How can a nanobody grip a surface where aromatic side chains, which favor burial, lie beside charged and amide groups, which need water or a polar partner? That is the problem at this site on a TnsA endonuclease N-terminal domain-containing protein from a Gammaproteobacteria bacterium. All structures and binding effects here are computed, not measured.

Target: MASKFHQSFFHPNNPKKYVGKGSIKMRSSWETTFAMFCDNDPNVLEWASESIRIPYFNPLTRKKTTYVPDFLVRYKDARGKEVVELVEIKPYKQSVFEGRQNQKQKEVVAVNHAKWKAAQMFCKAKGIQFRVVTEKELYRK

Starting nanobody: QVQLVESGGGLVQAGGSLRLSCAASGFNVGFGILAWYRQAPGKEREWVAAIQGNGGDTKYADSVKGRFTISRDNAKNTVYLQMNSLKPEDTAVYYCYVGFLLEYWGQGTQVTVSA

Structure prediction before any mutation:
Amino acid sequence: MASKFHQSFFHPNNPKKYVGKGSIKMRSSWETTFAMFCDNDPNVLEWASESIRIPYFNPLTRKKTTYVPDFLVRYKDARGKEVVELVEIKPYKQSVFEGRQNQKQKEVVAVNHAKWKAAQMFCKAKGIQFRVVTEKELYRK
Amino acid sequence: QVQLVESGGGLVQAGGSLRLSCAASGFNVGFGILAWYRQAPGKEREWVAAIQGNGGDTKYADSVKGRFTISRDNAKNTVYLQMNSLKPEDTAVYYCYVGFLLEYWGQGTQVTVSA
Repeated sequence: MASKFHQSFFHPNNPKKYVGKGSIKMRSSWETTFAMFCDNDPNVLEWASESIRIPYFNPLTRKKTTYVPDFLVRYKDARGKEVVELVEIKPYKQSVFEGRQNQKQKEVVAVNHAKWKAAQMFCKAKGIQFRVVTEKELYRK
Repeated sequence: QVQLVESGGGLVQAGGSLRLSCAASGFNVGFGILAWYRQAPGKEREWVAAIQGNGGDTKYADSVKGRFTISRDNAKNTVYLQMNSLKPEDTAVYYCYVGFLLEYWGQGTQVTVSA
């Protein structure tokens, strides 16, 4: 049986940068790596994990529910401008319709697109950025 | 300021080996996603390999699997690319990268593989 990533708690080296509440729970190695990046990058000013709840309509259950994106980050971009960005970490296959996907995989993508559409609207209304980060972000650069 | 400086490039005959190094400052290589990219003349920059600094998980482009190895040395704050069984199509400028949300690039080091 292959090993699976176990849920873990993150302990920042720079706790003054962390502005969320309570313990910091990581649900994948990619989330842990992102948290370590935020904690240690000198251009990341503040960050929080699972800090914002966004209502959306789930197209499979046909019910209103809530979505909690992975991270909220305040950072200085390459031009020195402060940006606030809501970030979701997702495997690429769960972010797009492509290739040979069975019905359950297509349903996951459809739900994620509904969540991200709601997040885009929320962020636009608040004047903040929204980004979905996949492992393929590294591969396209 | 985060800075990345690549070294170890050069001219090598096909079938040979090279080891690229990327020395980082202003950022601890154990706390990020580290990668190598390359760009051949007239082509778009392409990803080659990545390593997660916290756990050592690696991923490779199909074109280099089994020939290239990415690694890191936290004590030296340095990322490496061991390139074996080099082919002329590996000729490119190789760039060190650290990033995820924010992106930092080195200046590049030339690798030329002669037939």

Numbering is sequential along each chain, not by an antibody scheme. Every edit is in the binder, and each mutant is compared with the template, the best design so far.

## Positions 33 and 101

Problem: Binder I33 in CDR1 touches target W30, T33 and L138, while L101 in CDR3 meets target F34, V73 and Y75. What do I33->V and L101->F do?

Solution: The modelled interaction gets stronger, and this mutant becomes the template. V33 loses target T33. F101 keeps leucine's partners and adds F37, V87 and R131, with a backbone hydrogen bond to the last. The ring probably fills this hydrophobic patch better, though the edits are not separated.

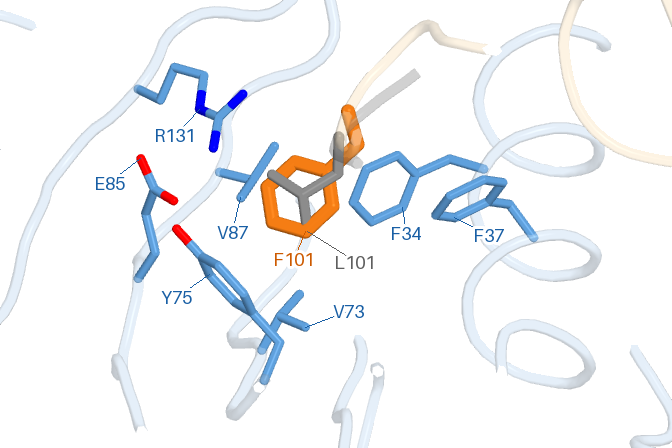
L101->F beside target F34, F37, V73 and Y75, with the old side chain gray, the new orange and target residues blue. Here and below, any dashes link polar atoms that lie close in one sampled model; only those that persist from model to model count as bonds in the text.

## Positions 52 and 101

Problem: Binder Q52 in CDR2 touches target W30 and hydrogen-bonds to T33; F101 fills the hydrophobic patch. How do Q52->N and F101->M fare?

Solution: The mutant is far less likely to bind, by the model, and has no reliable placement. The shorter amide may fall short, or flexible methionine may replace the ring poorly.

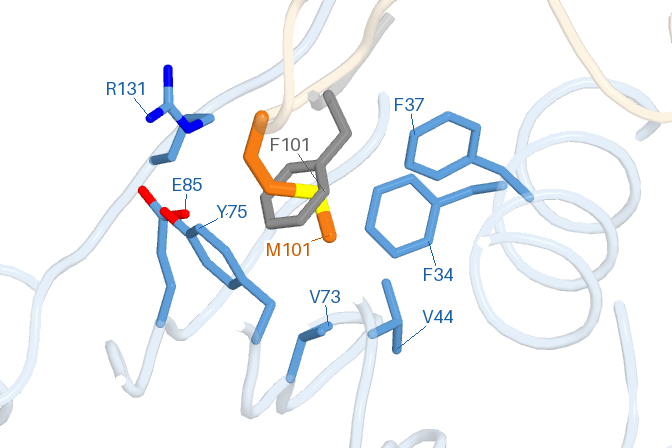
F101->M among target F34, F37, V73 and Y75.

## Positions 32 and 102

Problem: Binder G32 in CDR1 grazes target T33 and F37, and L102 in CDR3 rests on target F37, N43 and Y75. What follows from G32->E and L102->E?

Solution: The modelled interaction gets much weaker, leaving no dependable structure. Burying carboxylates against aromatic rings is a plausible cost.

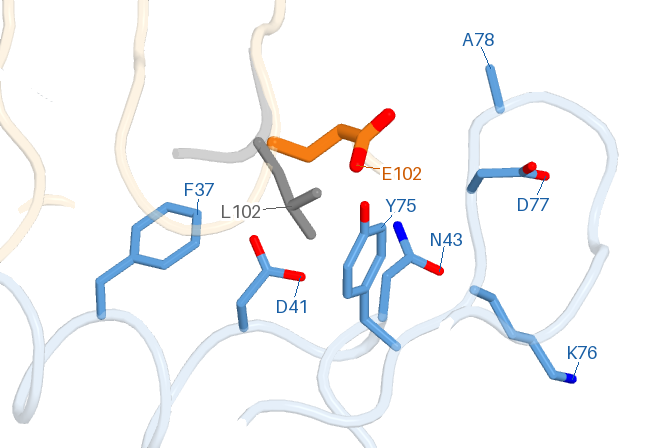
L102->E, overlaid on the template's pose, near target F37, N43 and Y75.

## Positions 59 and 100

Problem: Binder K59 in CDR2 touches target Y139; F100 in CDR3 lies among target W30, F34, I89 and V133. What about K59->R and F100->Y?

Solution: Binding is less likely, by the model, and the pose is uncertain. The added hydroxyl may suit these nonpolar neighbors poorly, although arginine could contribute.

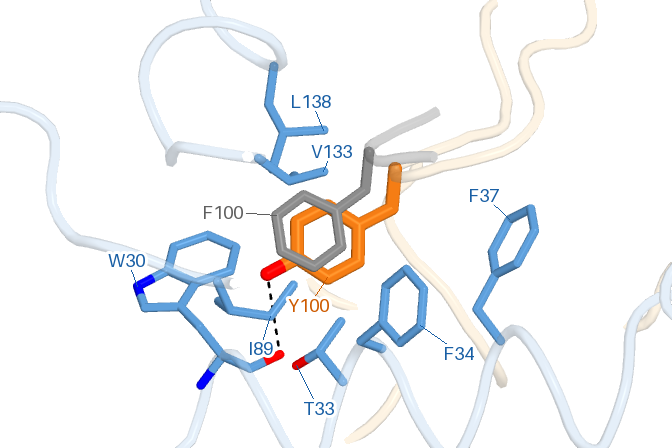
F100->Y with target W30, F34, I89 and V133.

## Positions 30 and 31

Problem: In CDR1, binder G30 skims target M36, and F31 lies against target M36 and N40. What do G30->R and F31->Y change?

Solution: The modelled interaction strengthens, so both edits enter the template. R30 still only skims M36. Y31 keeps the ring's contacts and hydrogen-bonds to target N13, the likelier source of the gain.

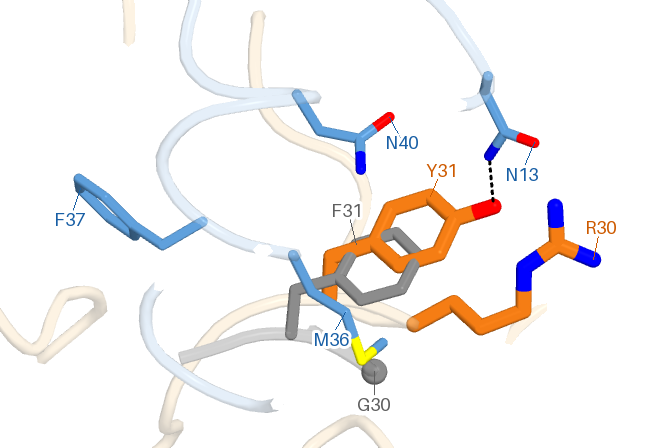
G30->R and F31->Y near target N13, M36 and N40.

## Positions 52 and 53

Problem: In CDR2, binder Q52 touches target W30, and G53 brushes target M36. What comes of Q52->Y and G53->E?

Solution: The modelled interaction is about the same, and the template stays. Y52 adds target L138 and a hydrogen bond to Y139. E53 meets target M36 as binder N54 loses it, so gains and losses may cancel.

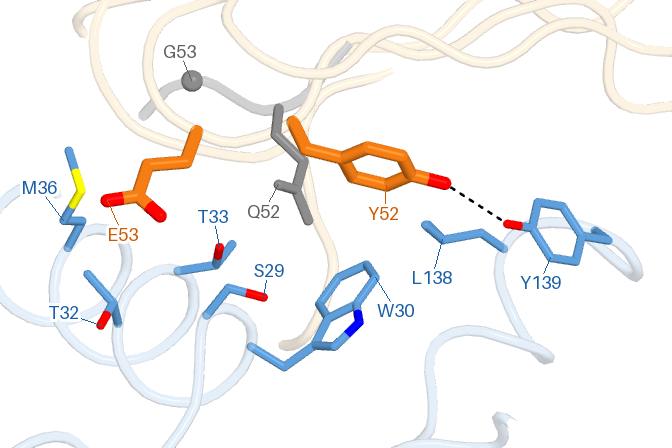
Q52->Y and G53->E near target W30, M36, L138 and Y139.

## Positions 99 and 100

Problem: In CDR3, binder G99 grazes target F37, while F100 contacts target W30, F34, I89 and V133. How do G99->R and F100->L fare?

Solution: The modelled interaction gets much stronger, making this the template, and the binder shifts. R99 hydrogen-bonds to the backbone of target E137, despite the like charge of target R131 nearby. L100 lies against target D41, while F101 gains target C38 and a backbone hydrogen bond to D41. Binder F27, V33 and Y37 lose contacts. The gain probably reflects the whole reseating, and neither edit can claim it alone.

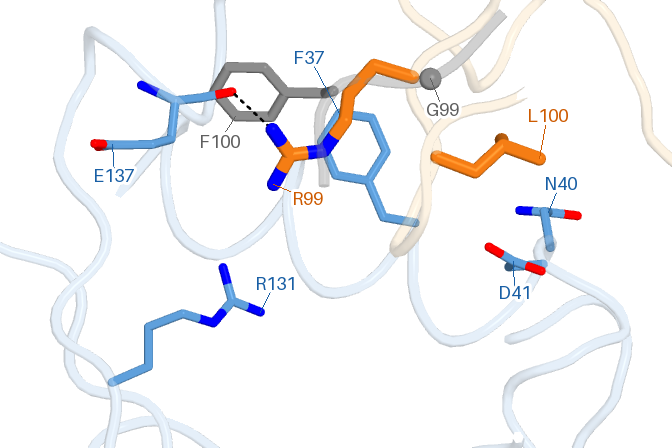
G99->R and F100->L near target D41, R131 and E137, with the old binder overlaid on the new pose.

## Positions 100 and 103

Problem: In CDR3, binder L100 touches target D41, and E103 forms a salt bridge with target R140. What happens with L100->H and E103->Q?

Solution: By the model, binding becomes far less likely, with no trustworthy pose. Neutral glutamine cannot keep the salt bridge, and histidine may fit poorly where leucine sat.

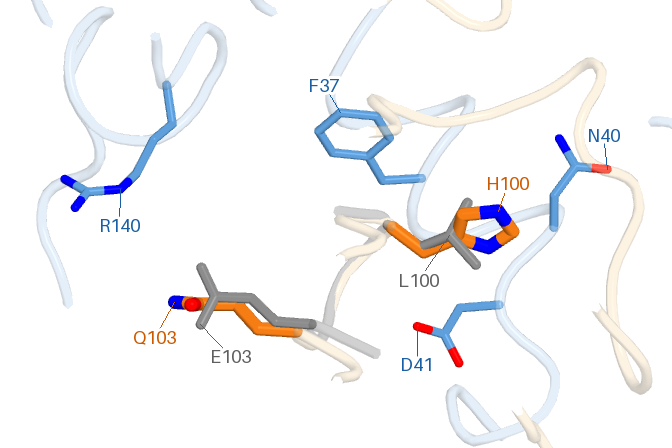
L100->H and E103->Q near target D41 and R140.

## Positions 27 and 32

Problem: In CDR1, binder F27 only brushes target N40, and G32 target F37. What do F27->Q and G32->Y do?

Solution: A much weaker modelled interaction results, without a reliable structure. Such faint contacts explain little; F27 may support the loop, or position 32 may lack room for a side chain.

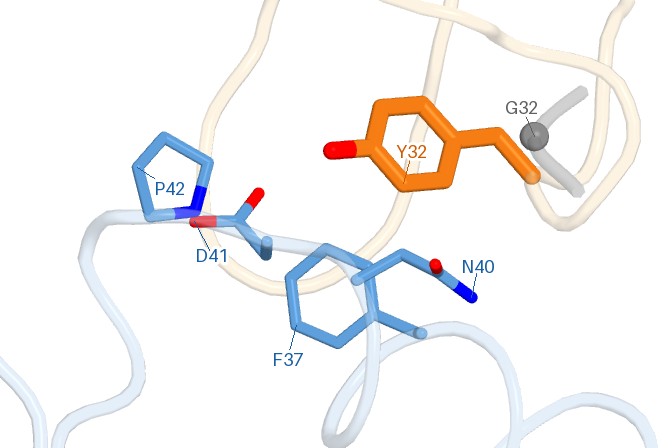
G32->Y near target F37, N40 and D41.

## Positions 26 and 52

Problem: Binder G26 in CDR1 skims target P42, and Q52 now rests on target Y139. What follows from G26->H and Q52->L?

Solution: The modelled interaction hardly changes, so the template stands. H26 grazes target N40 and P42, L52 only brushes Y139, and binder V33 and Y37 gain contacts. Both edited positions seem peripheral.

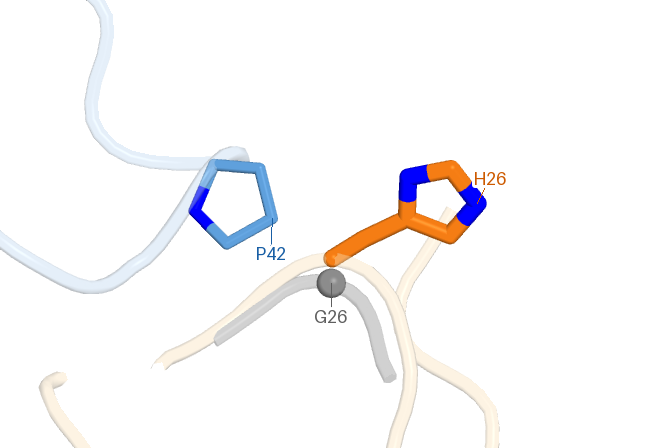
G26->H beside target P42.

## Positions 99 and 102

Problem: Binder R99 hydrogen-bonds to the backbone of target E137. L102 touches target N43 and Y75, and its backbone bonds to target D41. What about R99->Y and L102->Y?

Solution: This mutant is much less likely to bind, by the model, and cannot be placed with confidence. Tyrosine may lack arginine's reach at 99, or disturb the backbone bond at 102.

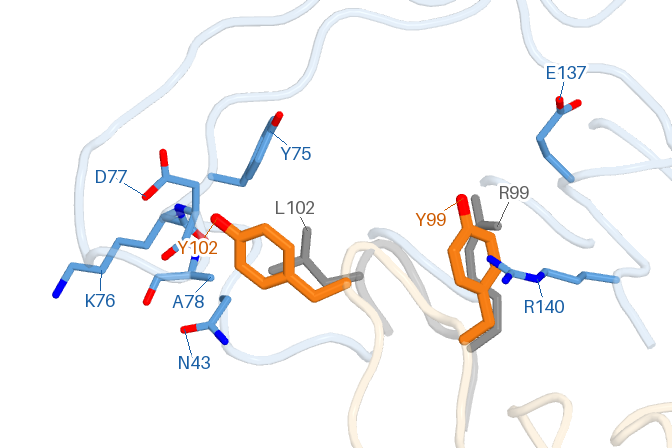
R99->Y and L102->Y, overlaid on the template's pose, near target N43, Y75 and E137.

## Positions 100 and 101

Problem: Binder L100 touches target D41, while F101 contacts target F34, F37, C38, D41, V44, V73 and Y75. What if L100->F and F101->L restore the starting residues?

Solution: The modelled interaction weakens sharply, and the pose is unresolved. Both residues work in the starting arrangement, so the loop containing R99 probably needs its ring at 101 rather than 100.

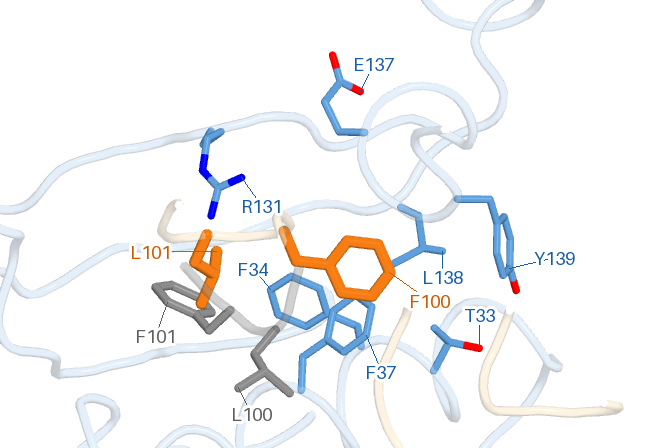
L100->F and F101->L, overlaid on the template's pose, near target F34, F37 and L138.

## Positions 31 and 100

Problem: Binder Y31 hydrogen-bonds to target N13 and touches M36 and N40; L100 meets target D41. How do Y31->H and L100->Y fare?

Solution: Binding is far less likely, by the model, and no convincing pose emerges. Histidine may not reach N13. Every ring tried at 100 since the shift accompanies a loss, though always with a second edit.

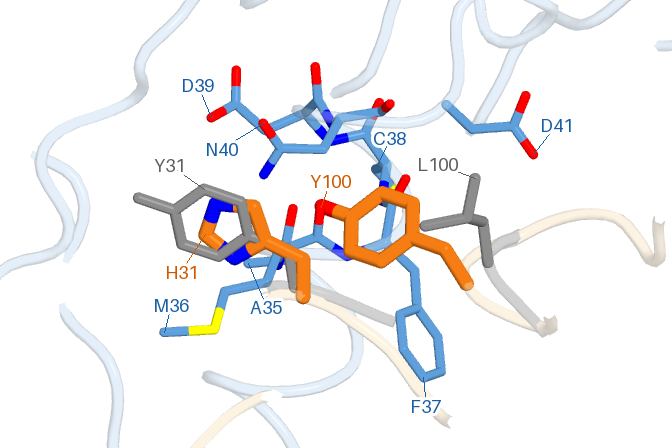
Y31->H and L100->Y, overlaid on the template's pose, near target M36, N40 and D41.

## Positions 52 and 104

Problem: Binder Q52 touches target Y139, and Y104 in CDR3 hydrogen-bonds to target D41 and N43. What comes of Q52->P and Y104->G?

Solution: The modelled interaction is much weaker, with no dependable placement. Glycine removes the side chain that presumably holds those polar partners, and proline may distort CDR2.

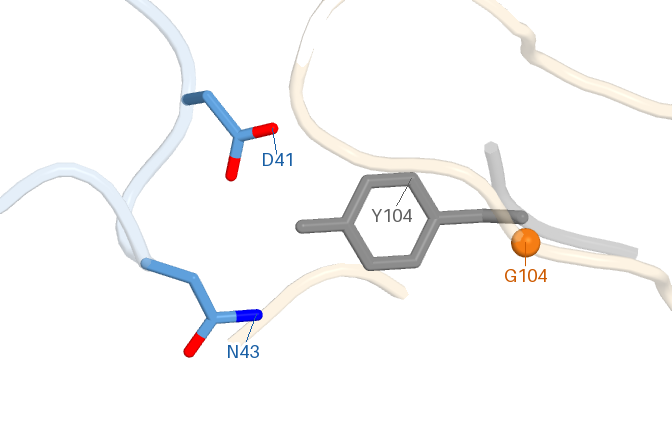
Y104->G, overlaid on the template's pose, beside target D41 and N43.

## Positions 26 and 52 again

Problem: Binder G26 grazes target P42, and Q52 touches target Y139. What do G26->R and Q52->R do?

Solution: The model makes binding far less likely. Yet R26 still grazes P42, and R52 keeps Y139 and adds a hydrogen bond to it. The contacts do not explain the loss.

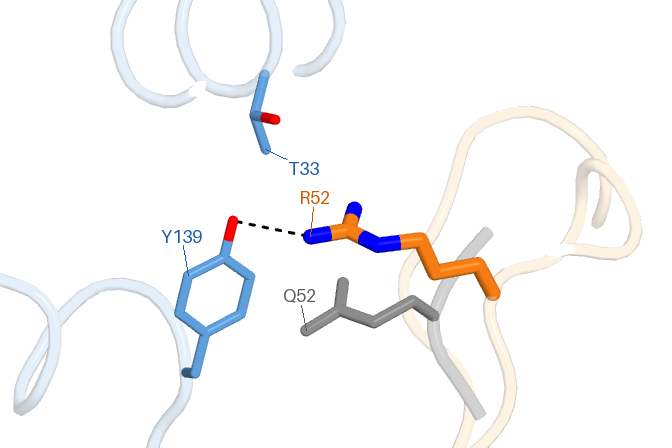
Q52->R near target T33 and Y139.

## What the target wants

The best design is the template formed by G99->R and F100->L, which also carries I33->V, L101->F, G30->R and F31->Y. It has a confidently predicted interface and a much stronger modelled interaction than the start.

Final nanobody: QVQLVESGGGLVQAGGSLRLSCAASGFNVRYGVLAWYRQAPGKEREWVAAIQGNGGDTKYADSVKGRFTISRDNAKNTVYLQMNSLKPEDTAVYYCYVRLFLEYWGQGTQVTVSA

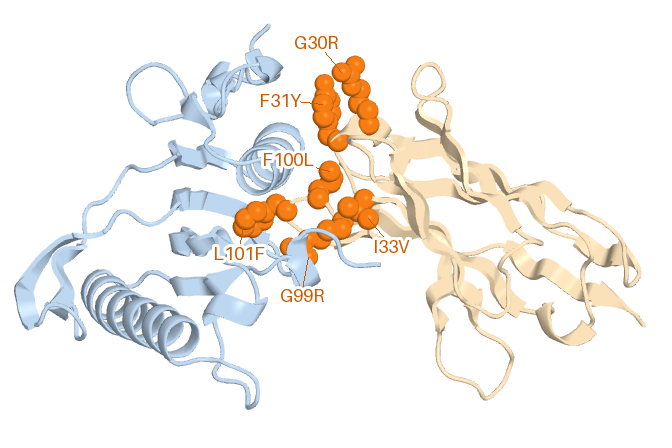
The final complex, target pale blue and binder pale orange, with side chains that differ from the start as orange spheres.

The predictions favor an interface carried by CDR3. Binder position 101 wants phenylalanine against target F34, F37, V73 and Y75, flanked by leucines, with the backbones of 101 and 102 bonding to target D41. Polar anchors surround this core: binder R99 to the backbone of target E137, E103 to target R140, Y104 to target D41 and N43, and, from CDR1, Y31 to target N13.

In this pose, the predictions argue against rings at binder position 100, side chains at 32, replacing L102, stripping the polar anchors, or placing arginines at both 26 and 52. Because the edits all come in pairs, each single-position preference remains an inference.